The target was a Crp/Fnr family transcriptional regulator from Listeria.

Target sequence: MDYRVLHANKNAINTQYLEKAILAGATTAFSLARLSHIDVNEGRKKNYMYIQEGTVSKFFSKSNGSIQFNMFYAFNDILGLIEPIDISINYFEYSAMSDVKGFLVDVKWTQDYIAQGNSDLILVNLQRESFWKDSVSKLITLRSTEKVYYILFLISEYRILNGLAKTLGLPKFVTHDVIARICGISREQVTRILSRLKKDGIVRVDDSGNLVILDSLFLKNALEIEEEEENELPNL

Starting minibinder: SELEELMELLNELQDEAAELMEELKNTSDGDTISDLFDEIVKLFYVIDFLKFLIYIPVNDEREEEEDEEDEEEDDEDEEEDE

Predicted structure:
Amino acid sequence: MDYRVLHANKNAINTQYLEKAILAGATTAFSLARLSHIDVNEGRKKNYMYIQEGTVSKFFSKSNGSIQFNMFYAFNDILGLIEPIDISINYFEYSAMSDVKGFLVDVKWTQDYIAQGNSDLILVNLQRESFWKDSVSKLITLRSTEKVYYILFLISEYRILNGLAKTLGLPKFVTHDVIARICGISREQVTRILSRLKKDGIVRVDDSGNLVILDSLFLKNALEIEEEEENELPNL
Amino acid sequence: SELEELMELLNELQDEAAELMEELKNTSDGDTISDLFDEIVKLFYVIDFLKFLIYIPVNDEREEEEDEEDEEEDDEDEEEDE
């Protein structure tokens, strides 16, 4: 499935939802500081979090203390909407990777909105979740070098799909440490891999210290990621 | 054999989720939509948990190849990290 089509559909439907929620007085502005933890289970009893600035990461936490990246929530994404309401054990944790701003949207109002013929809100956000689950399944199976390639590719694609230029640096939070935590490898391995990518002209560091992807096609080809043509079946 | 059973269950749940997603596309009944939504969300949670159990751990052997083949300096990039 071509994520670009899914992303465009999600943005159109989610934007319409937020605009109507604001007009109805069903929203409250919010902000979160970088590194804040978010209690989605308690929060979603009253409000969903509509993100307009910044990035939230969702991690799966094991009982042995290890964590596994699950997905990002960023511009025009809705946190809490696609979560089970009645979970007695929550293995997912959510963390603000940057300062985050947006709107809390009333859950009851949202339920009524959906019931009034706006069920596309559910469908497009479920499709977004499904695509991220596919992407993370691929990440988990990769070797250390390819894991780093893949997360750089995903972050870059997500920013481009949100209208940011290819030539802009990746978000400030994308450090060697963060990449290591997402990929589940040592920071030293990440540093070696990035140094090799820099030597090969695949990435550089800009004047602000942010990573810049110079050759995203290299990353895509090294991962054997194919875009779906009109005649192809859905990707795995 | 436990791994094989988990993989088989994962495939079954993924197939079920795909079927329910397709049904969701093709229904306009509000009660059916609500039931499908709740069921799909629960399946996604279980699928994520099973994937995590099945796919960990993955990449221990390849670090040795990278160390032997990459004898270059990495000194100056580290000062820019947080």
């Amino acid at each position: 499935m071509d994520y670009r089509v899914l992303h465009a559909n999600k943005n159109a439907i989610n934007t319409q939802y937020l605009e109507k929620a604001i007009l109805a007085g069903a929203t409250t502005a919010f902000s979160l500081a970088r590194l804040s933890h978010i209690d989605v289970n308690e929060g979603r009893k009253k409000n969903y979090m509509y993100i307009q600035e910044g990035t939230v990461s969702k991690f799966f936490s094991k009982s042995n203390g290890s964590i596994q990246f699950n997905m990002f929530y960023a511009f025009n994404d809705i946190l809490g909407l696609i979560e089970p309401i009645d979970i007695s054990i929550n293995y997912f944790e959510y963390s603000a990777m940057s300062d985050v701003k947006g709107f809390l949207v009333d859950v009851k109002w949202t339920q009524d909105y959906i019931a009034q013929g706006n069920s596309d809100l559910i469908l497009v956000n479920l499709q977004r979740e499904s695509f991220w689950k596919d992407s993370v399944s691929k990440l988990i199976t990769l070797r250390s070098t390819e894991k780093v390639y893949y997360i750089l590719f995903l972050i870059s694609e997500y920013r481009i799909l949100n209208g940011l230029a290819k030539t802009l640096g990746l978000p400030k939070f994308v450090t060697h440490d963060v990449i290591a935590r997402i990929c589940g490898i040592s920071r030293e391995q990440v540093t070696r891999i990035l140094s090799r990518l820099k030597k090969d002209g695949i990435v550089r560091v800009d004047d602000s210290g942010n990573l810049v992807i110079l050759d995203s096609l290299f990353l895509k080809n090294a991962l054997e990621i194919e875009e779906e043509e009109e005649n192809e079946l859905p990707n795995l | 054999s436990e791994l094989e059973e988990l993989m088989e269950l994962l495939n079954e749940l993924q197939d079920e989720a795909a079927e329910l997603m397709e049904e969701l596309k093709n229904t306009s009944d509000g009660d059916t939509i609500s039931d499908l939504f709740d069921e799909i969300v629960k399946l996604f949670y279980v699928i994520d948990f099973l994937k995590f159990l099945i796919y960990i751990p993955v990449n221990d052997e390849r670090e040795e190849e990278e160390d032997e083949e990459d004898e270059e300096e990495d000194d100056e990039d580290e000062e820019e990290d947080e």

All structures and outcomes described here were computed, not measured.

Carrying p.Phe52Val and p.Val58Asp, the binder formed a weaker predicted interaction than the parent sequence, meaning the best design so far. Phe52, in the binder's second helix, had rested against target Phe60, Lys62 and Gln68, whereas Val58 had no steady partner. The mutant could not be placed reliably, perhaps because valine was too short to cover that patch.

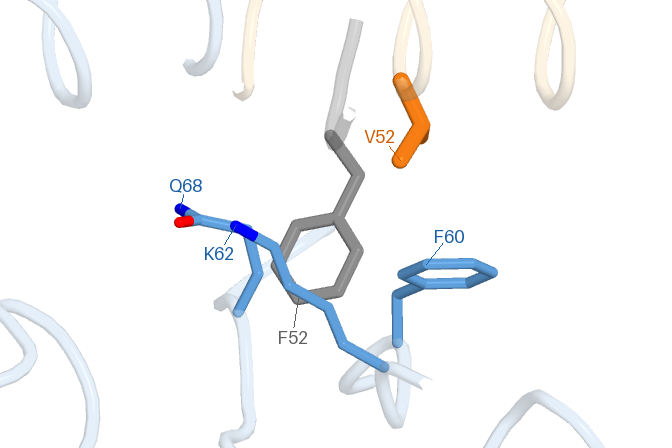
The p.Phe52Val site, with the old side chain gray, the new one orange, and target Phe60, Lys62 and Gln68 blue. These views use one predicted model apiece and draw its polar contacts as dashes; some don't hold up in repeat predictions, and the text doesn't count them.

The p.Phe52Asp and p.Asp67Leu mutant was expected to bind less avidly than the parent sequence, and its position on the target was uncertain. Binder loop residue Asp67 had made no lasting contact, so the likelier cause was trading an aromatic ring for a small, charged group beside target Phe60.

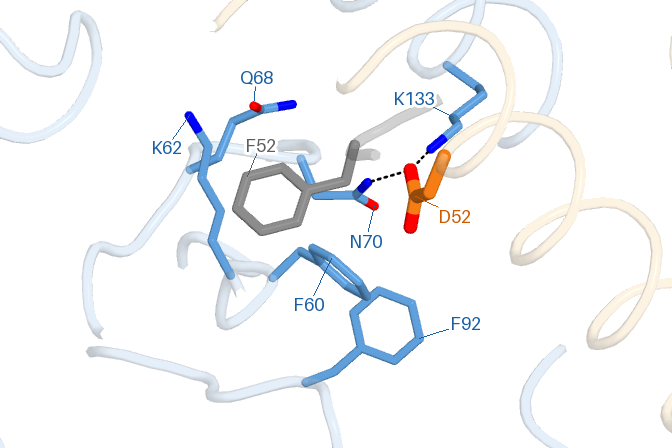
The p.Phe52Asp site with target Phe60, Lys62, Gln68 and their neighbours.

The substitution p.Glu80Trp seemed not to matter for predicted binding. Neither side chain engaged the target from the binder's tail, suggesting that a large ring offered little without a partner. Binder Tyr45 lost its hydrogen bond to the backbone of target Ile89 at no apparent cost, and the parent sequence was kept.

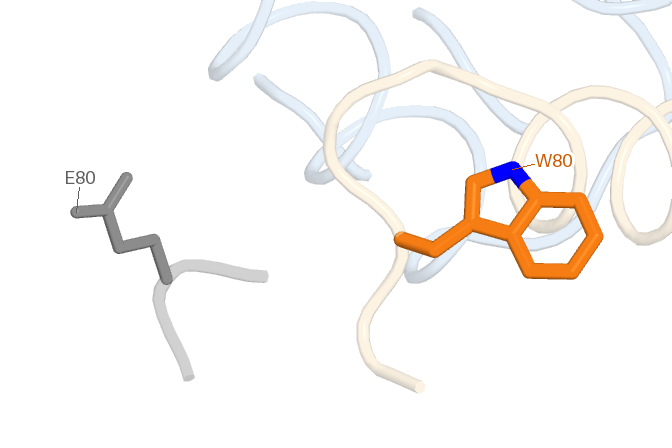
The p.Glu80Trp site, with the old binder overlaid on the new pose and no target residue near enough to draw.

When introduced together, p.Ile40Phe and p.Glu63Arg impaired predicted binding, leaving no dependable model of the complex. In the binder's second helix, Ile40 had leaned on target Leu126, while Glu63 had only grazed target Ser144. Phenylalanine may have crowded a snug contact, or arginine may have been repelled by nearby target Arg143 and Lys147.

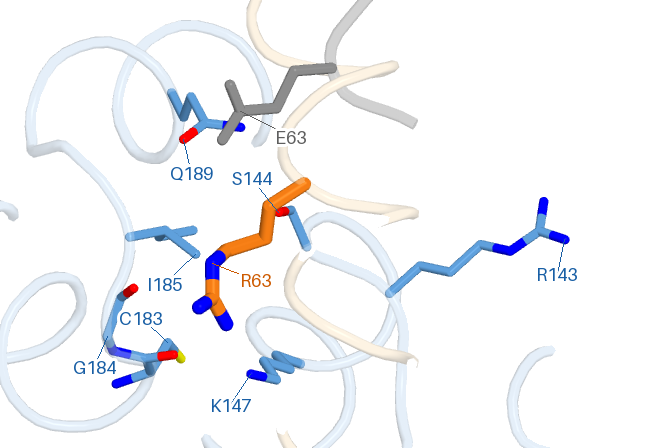
The p.Glu63Arg site, overlaid on the earlier pose, near target Arg143, Ser144 and Lys147.

The takeaway for p.Phe52Tyr with p.Glu73Val was that predicted binding improved. Tyr52 kept the contacts with target Phe60, Lys62 and Gln68 and also reached Ser66. Unlike valine or aspartate, tyrosine preserved the ring, and its hydroxyl plausibly suited the patch's polar edge. Binder loop position 73 had no steady contact before or after, although its contribution could not be excluded. Both substitutions entered the parent sequence.

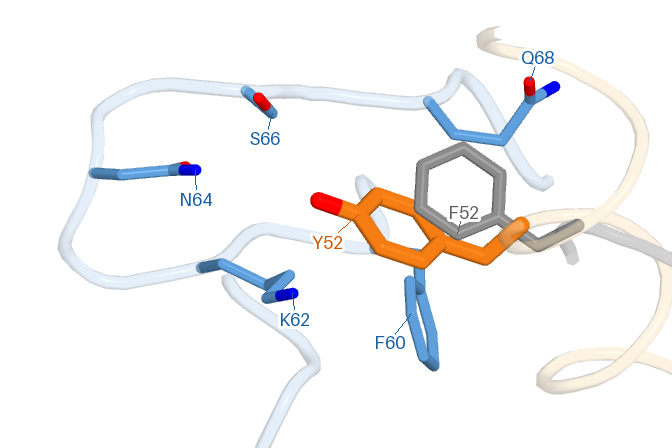
The p.Phe52Tyr site with target Phe60, Lys62, Asn64, Ser66 and Gln68.

Consider p.Met7His with p.Tyr45Val, which worsened predicted binding. Tyr45, in the binder's second helix, had touched target Pro84, Ile87 and Phe92 and hydrogen-bonded to the Ile89 backbone. Valine retained only Pro84 and Ile87, the binder shifted, and its Val41 left target Ile82. First-helix position 7 had no steady partner in either form, so the loss of tyrosine's reach seemed the better explanation.

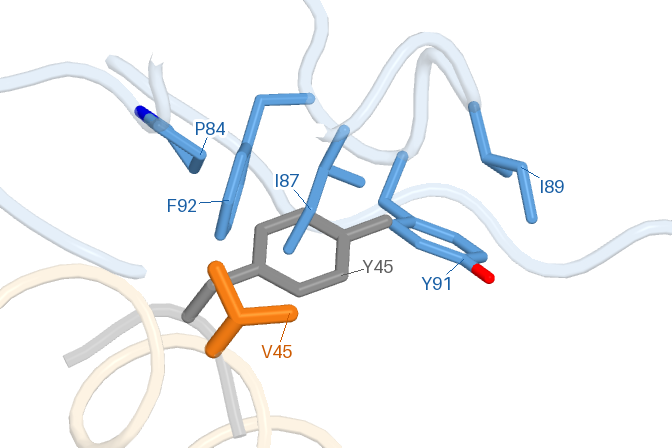
The p.Tyr45Val site with target Pro84, Ile87, Ile89, Tyr91 and Phe92.

Carrying p.Met21Phe and p.Lys51Glu, the binder formed a far weaker predicted interaction than the parent sequence, with no trustworthy placement. Its first-helix Met21 had lain against target Leu126 and Gln127, while its second-helix Lys51 had hydrogen-bonded to target Ser137 and the Lys133 backbone. A rigid ring may have fitted less well than flexible methionine, and glutamate could not replace lysine as a hydrogen-bond donor.

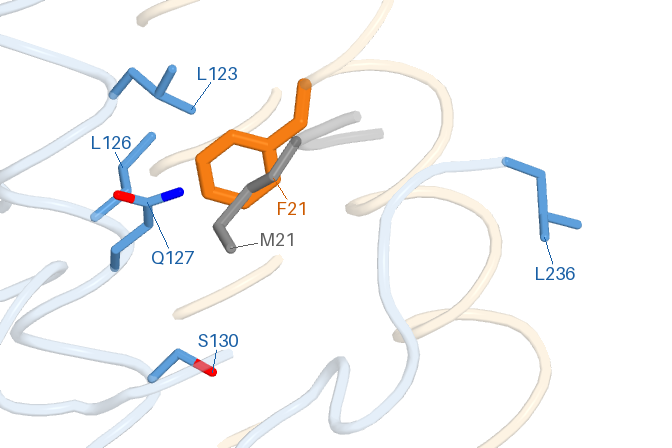
The p.Met21Phe site with target Leu123, Leu126, Gln127 and their neighbours.

The p.Lys25Glu and p.Glu66Ala mutant was expected to bind about as well as the parent sequence and was not retained. In the binder's first helix, Glu25 still touched target Leu123 and added a hydrogen bond to Gln127. Its loop residue Ala66 gave up contacts with target Arg143, Ser144 and Thr145, including backbone hydrogen bonds. The binder shifted, and its Lys42 gained a salt bridge to target Asp86, so gains and losses may have cancelled.

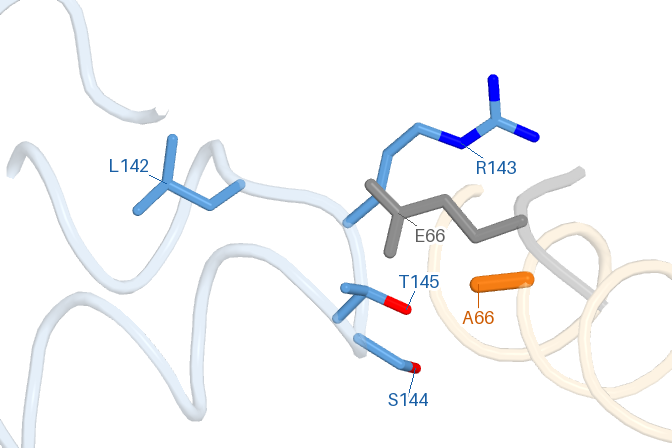
The p.Glu66Ala site with target Leu142, Arg143, Ser144 and Thr145.

Together, p.Phe44Tyr and p.Asp74Asn seemed to hurt predicted binding badly, and no convincing complex emerged. Phe44, in the binder's second helix, had nestled among target Leu126, Glu129 and Lys133, whereas its loop residue Asp74 had merely brushed target Arg196. Burying a hydroxyl without a good hydrogen-bond partner could explain the loss.

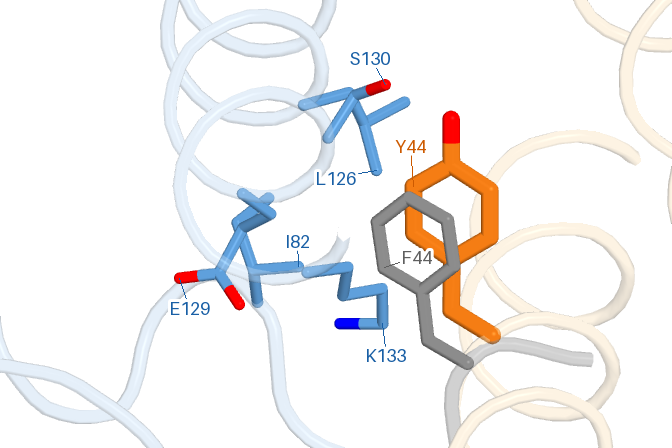
The p.Phe44Tyr site with target Ile82, Leu126, Glu129, Ser130 and Lys133.

When introduced into the parent sequence, p.Ile40Ala and p.Glu63Lys severely impaired modelled binding and left the binder's placement unresolved. Alanine probably fell short of target Leu126, which isoleucine had reached. However, binder Glu63 had been touching target Ile185, and its charge was again reversed, so neither substitution could be blamed alone.

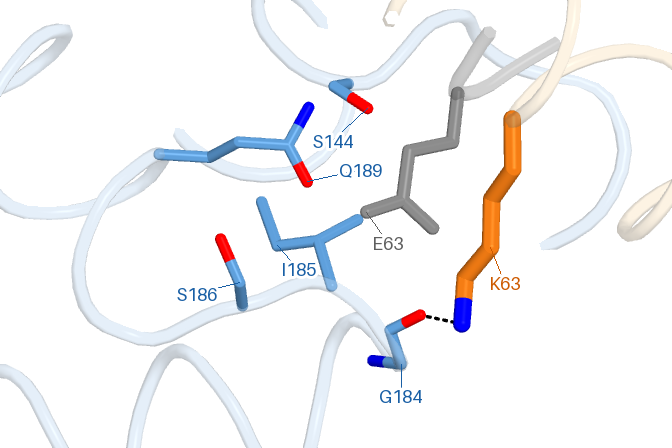
The p.Glu63Lys site with target Ser144, Ile185, Gln189 and their neighbours.

For p.Met21Glu with p.Tyr55His, the takeaway was that predicted binding deteriorated sharply. The new contacts could not be established, but both substitutions plausibly weakened hydrophobic packing. Glutamate put a charge where methionine had met target Leu126, and histidine offered a smaller, more polar ring where the binder's second helix had covered target Ile140.

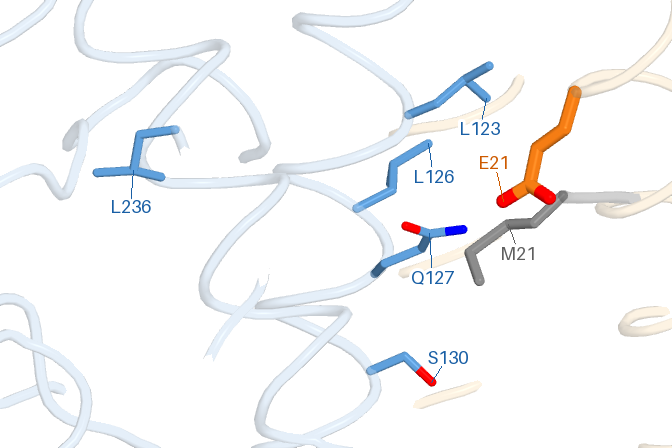
The p.Met21Glu site with target Leu123, Leu126, Gln127 and their neighbours.

Next came p.Gln14Asn with p.Tyr45Ala, which greatly worsened predicted binding and gave no reliable pose. Gln14, in the binder's first helix, had lacked a steady partner. As with valine earlier, removing the Tyr45 ring from target Pro84, Ile87 and Phe92 was the more probable cause.

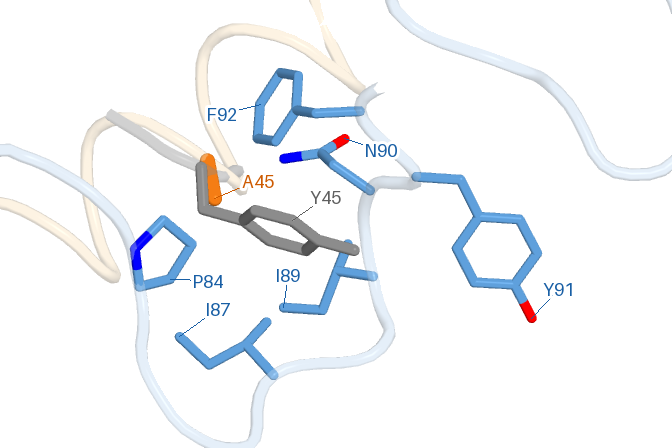
The p.Tyr45Ala site with target Pro84, Ile87, Phe92 and their neighbours.

Carrying p.Lys51Asn alone, the binder formed a far stronger predicted interaction than the parent sequence. Asn51 gave up the hydrogen bond to the target's Lys133 backbone, kept that to Ser137, and settled against Val136, Ser137 and Ile140, while its own backbone bonded to target Gln68. Binder Met7, Ile47 and Ile54 gained contacts with target Thr141, Lys133 and Ile140, respectively, although binder Val41 left target Ile82 and binder Tyr45 lost its hydrogen bond. The compact, neutral amide apparently let the helices fit more closely. This mutant became the parent sequence.

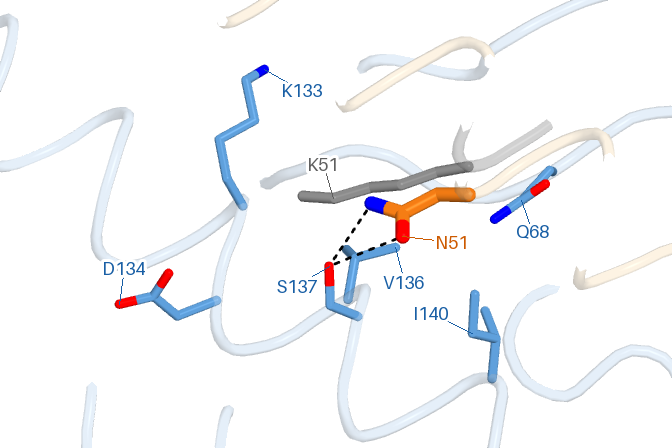
The p.Lys51Asn site with target Gln68, Lys133, Val136, Ser137 and Ile140.

The p.Asp48Thr and p.Glu78Leu mutant was expected to bind far less avidly than the parent sequence. Asp48, in the binder's second helix, had formed a salt bridge with target Lys133 and a hydrogen bond with Asn70. Threonine kept only the contact with target Phe92, while Leu78 in the binder's tail scarcely reached the target. The binder shifted, exchanging several other contacts, probably because a charged anchor had gone.

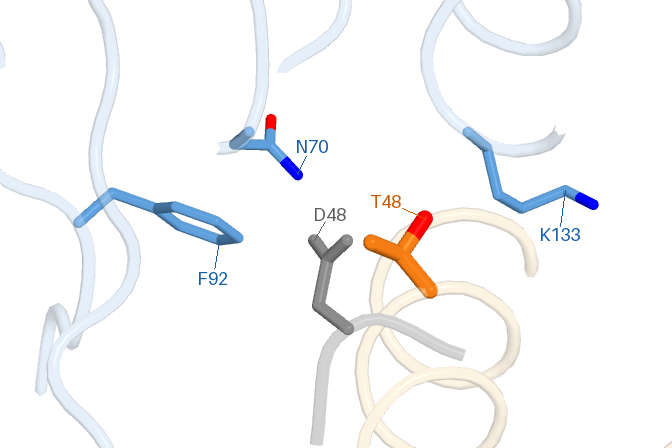
The p.Asp48Thr site with target Asn70, Phe92 and Lys133.

Pairing p.Phe44Tyr with p.Ile47Glu appeared very damaging to predicted binding. Tyr44 lost phenylalanine's contacts with target Ile82 and Ser130. One helical turn along, Glu47 hardly met target Lys133 despite their opposite charges, suggesting that isoleucine had suited the lysine's hydrocarbon stem. The binder moved, and its Asn51 lost hold of target Ser137.

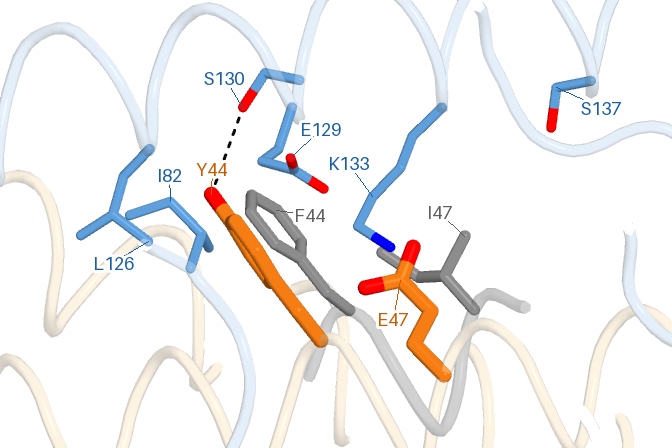
The p.Phe44Tyr and p.Ile47Glu sites with target Ile82, Leu126, Ser130, Lys133 and their neighbours.

When introduced together, p.Lys25Ala and p.Pro57Asn improved predicted binding. Binder position 25 still touched target Leu123 and position 57 still had no steady partner, so although the pose shifted, the contacts did not explain the gain. Alanine may have steadied the first helix, or removing proline may have relaxed the second. Both substitutions joined the parent sequence.

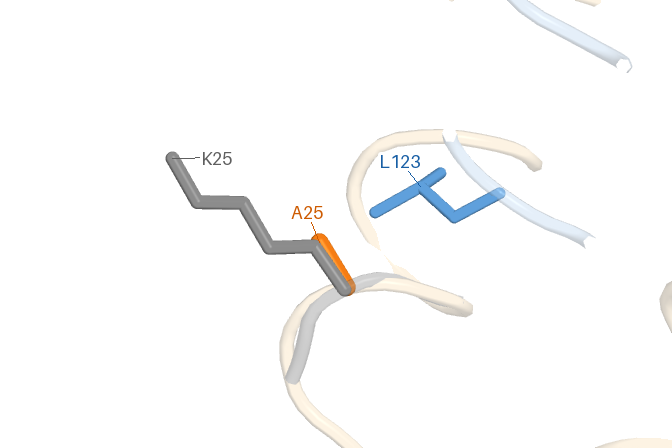
The p.Lys25Ala site with target Leu123.

The takeaway for p.Asp48Gly with p.Asn51Thr was that predicted binding deteriorated steeply. Glycine lost the bonds to target Asn70 and Lys133 and may also have loosened the binder's helix. Threonine lost the hydrogen bond to target Ser137 and only skimmed Val136 and Ile140. Either loss could have driven the result.

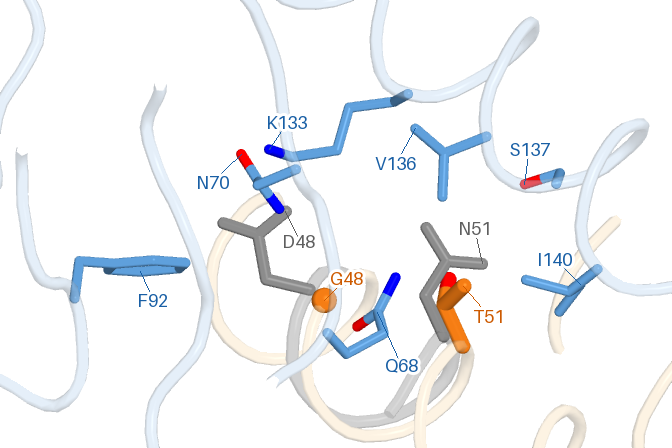
The p.Asp48Gly and p.Asn51Thr sites with target Asn70, Lys133, Ser137, Ile140 and their neighbours.

Consider p.Ile40Val, which left predicted binding essentially unchanged. Valine still reached target Leu126, suggesting that a slightly smaller branched side chain sufficed. Binder Glu66 gained a hydrogen bond to target Ser144 without evident benefit, and the parent sequence stayed.

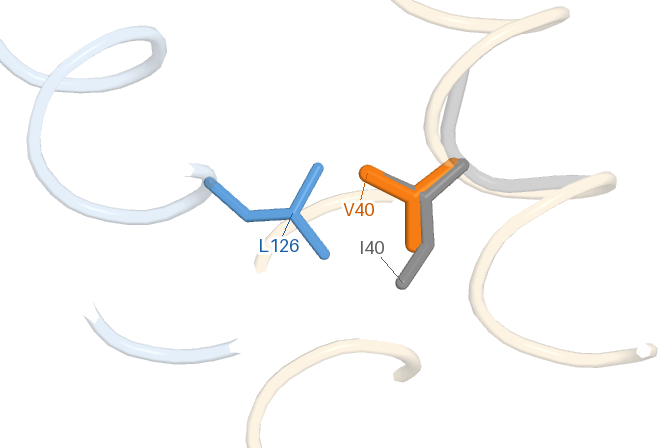
The p.Ile40Val site with target Leu126.

The best design overall carried p.Lys25Ala, p.Lys51Asn, p.Phe52Tyr, p.Pro57Asn and p.Glu73Val. It had a confidently modelled interface and was predicted to bind far better than the starting minibinder.

Final sequence: SELEELMELLNELQDEAAELMEELANTSDGDTISDLFDEIVKLFYVIDFLNYLIYINVNDEREEEEDEEDEEVDDEDEEEDE

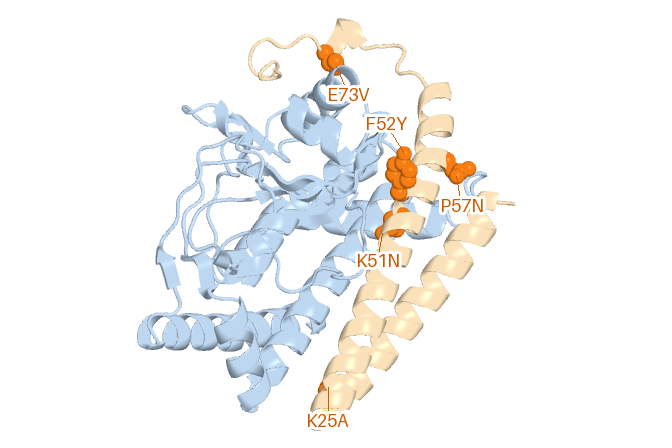
The final complex, with the target pale blue, the binder pale orange and the substituted side chains as orange spheres.

The predictions favored an interface carried by the binder's second helix: phenylalanine at 44 against target Leu126 and Lys133, tyrosine at 45 against target Ile87 and Phe92, and an aromatic ring at 52, probably best as tyrosine, against target Phe60. Between these rings they favored short polar side chains, with Asp48 pairing with target Lys133 and Asn51, the only improvement isolated on its own, bonding to target Ser137. Hydrophobic support appeared to come from binder Met21, Ile47, Tyr55 and either isoleucine or valine at 40.

The changes to avoid, all inferred from paired substitutions, were removing the rings at binder positions 45 or 52, adding a hydroxyl at 44, neutralizing 48, placing acids at 21, 47 or 51, and making 40 much larger or smaller. The binder's acidic tail made no steady contact in the final model and offered little sign of contributing to predicted affinity.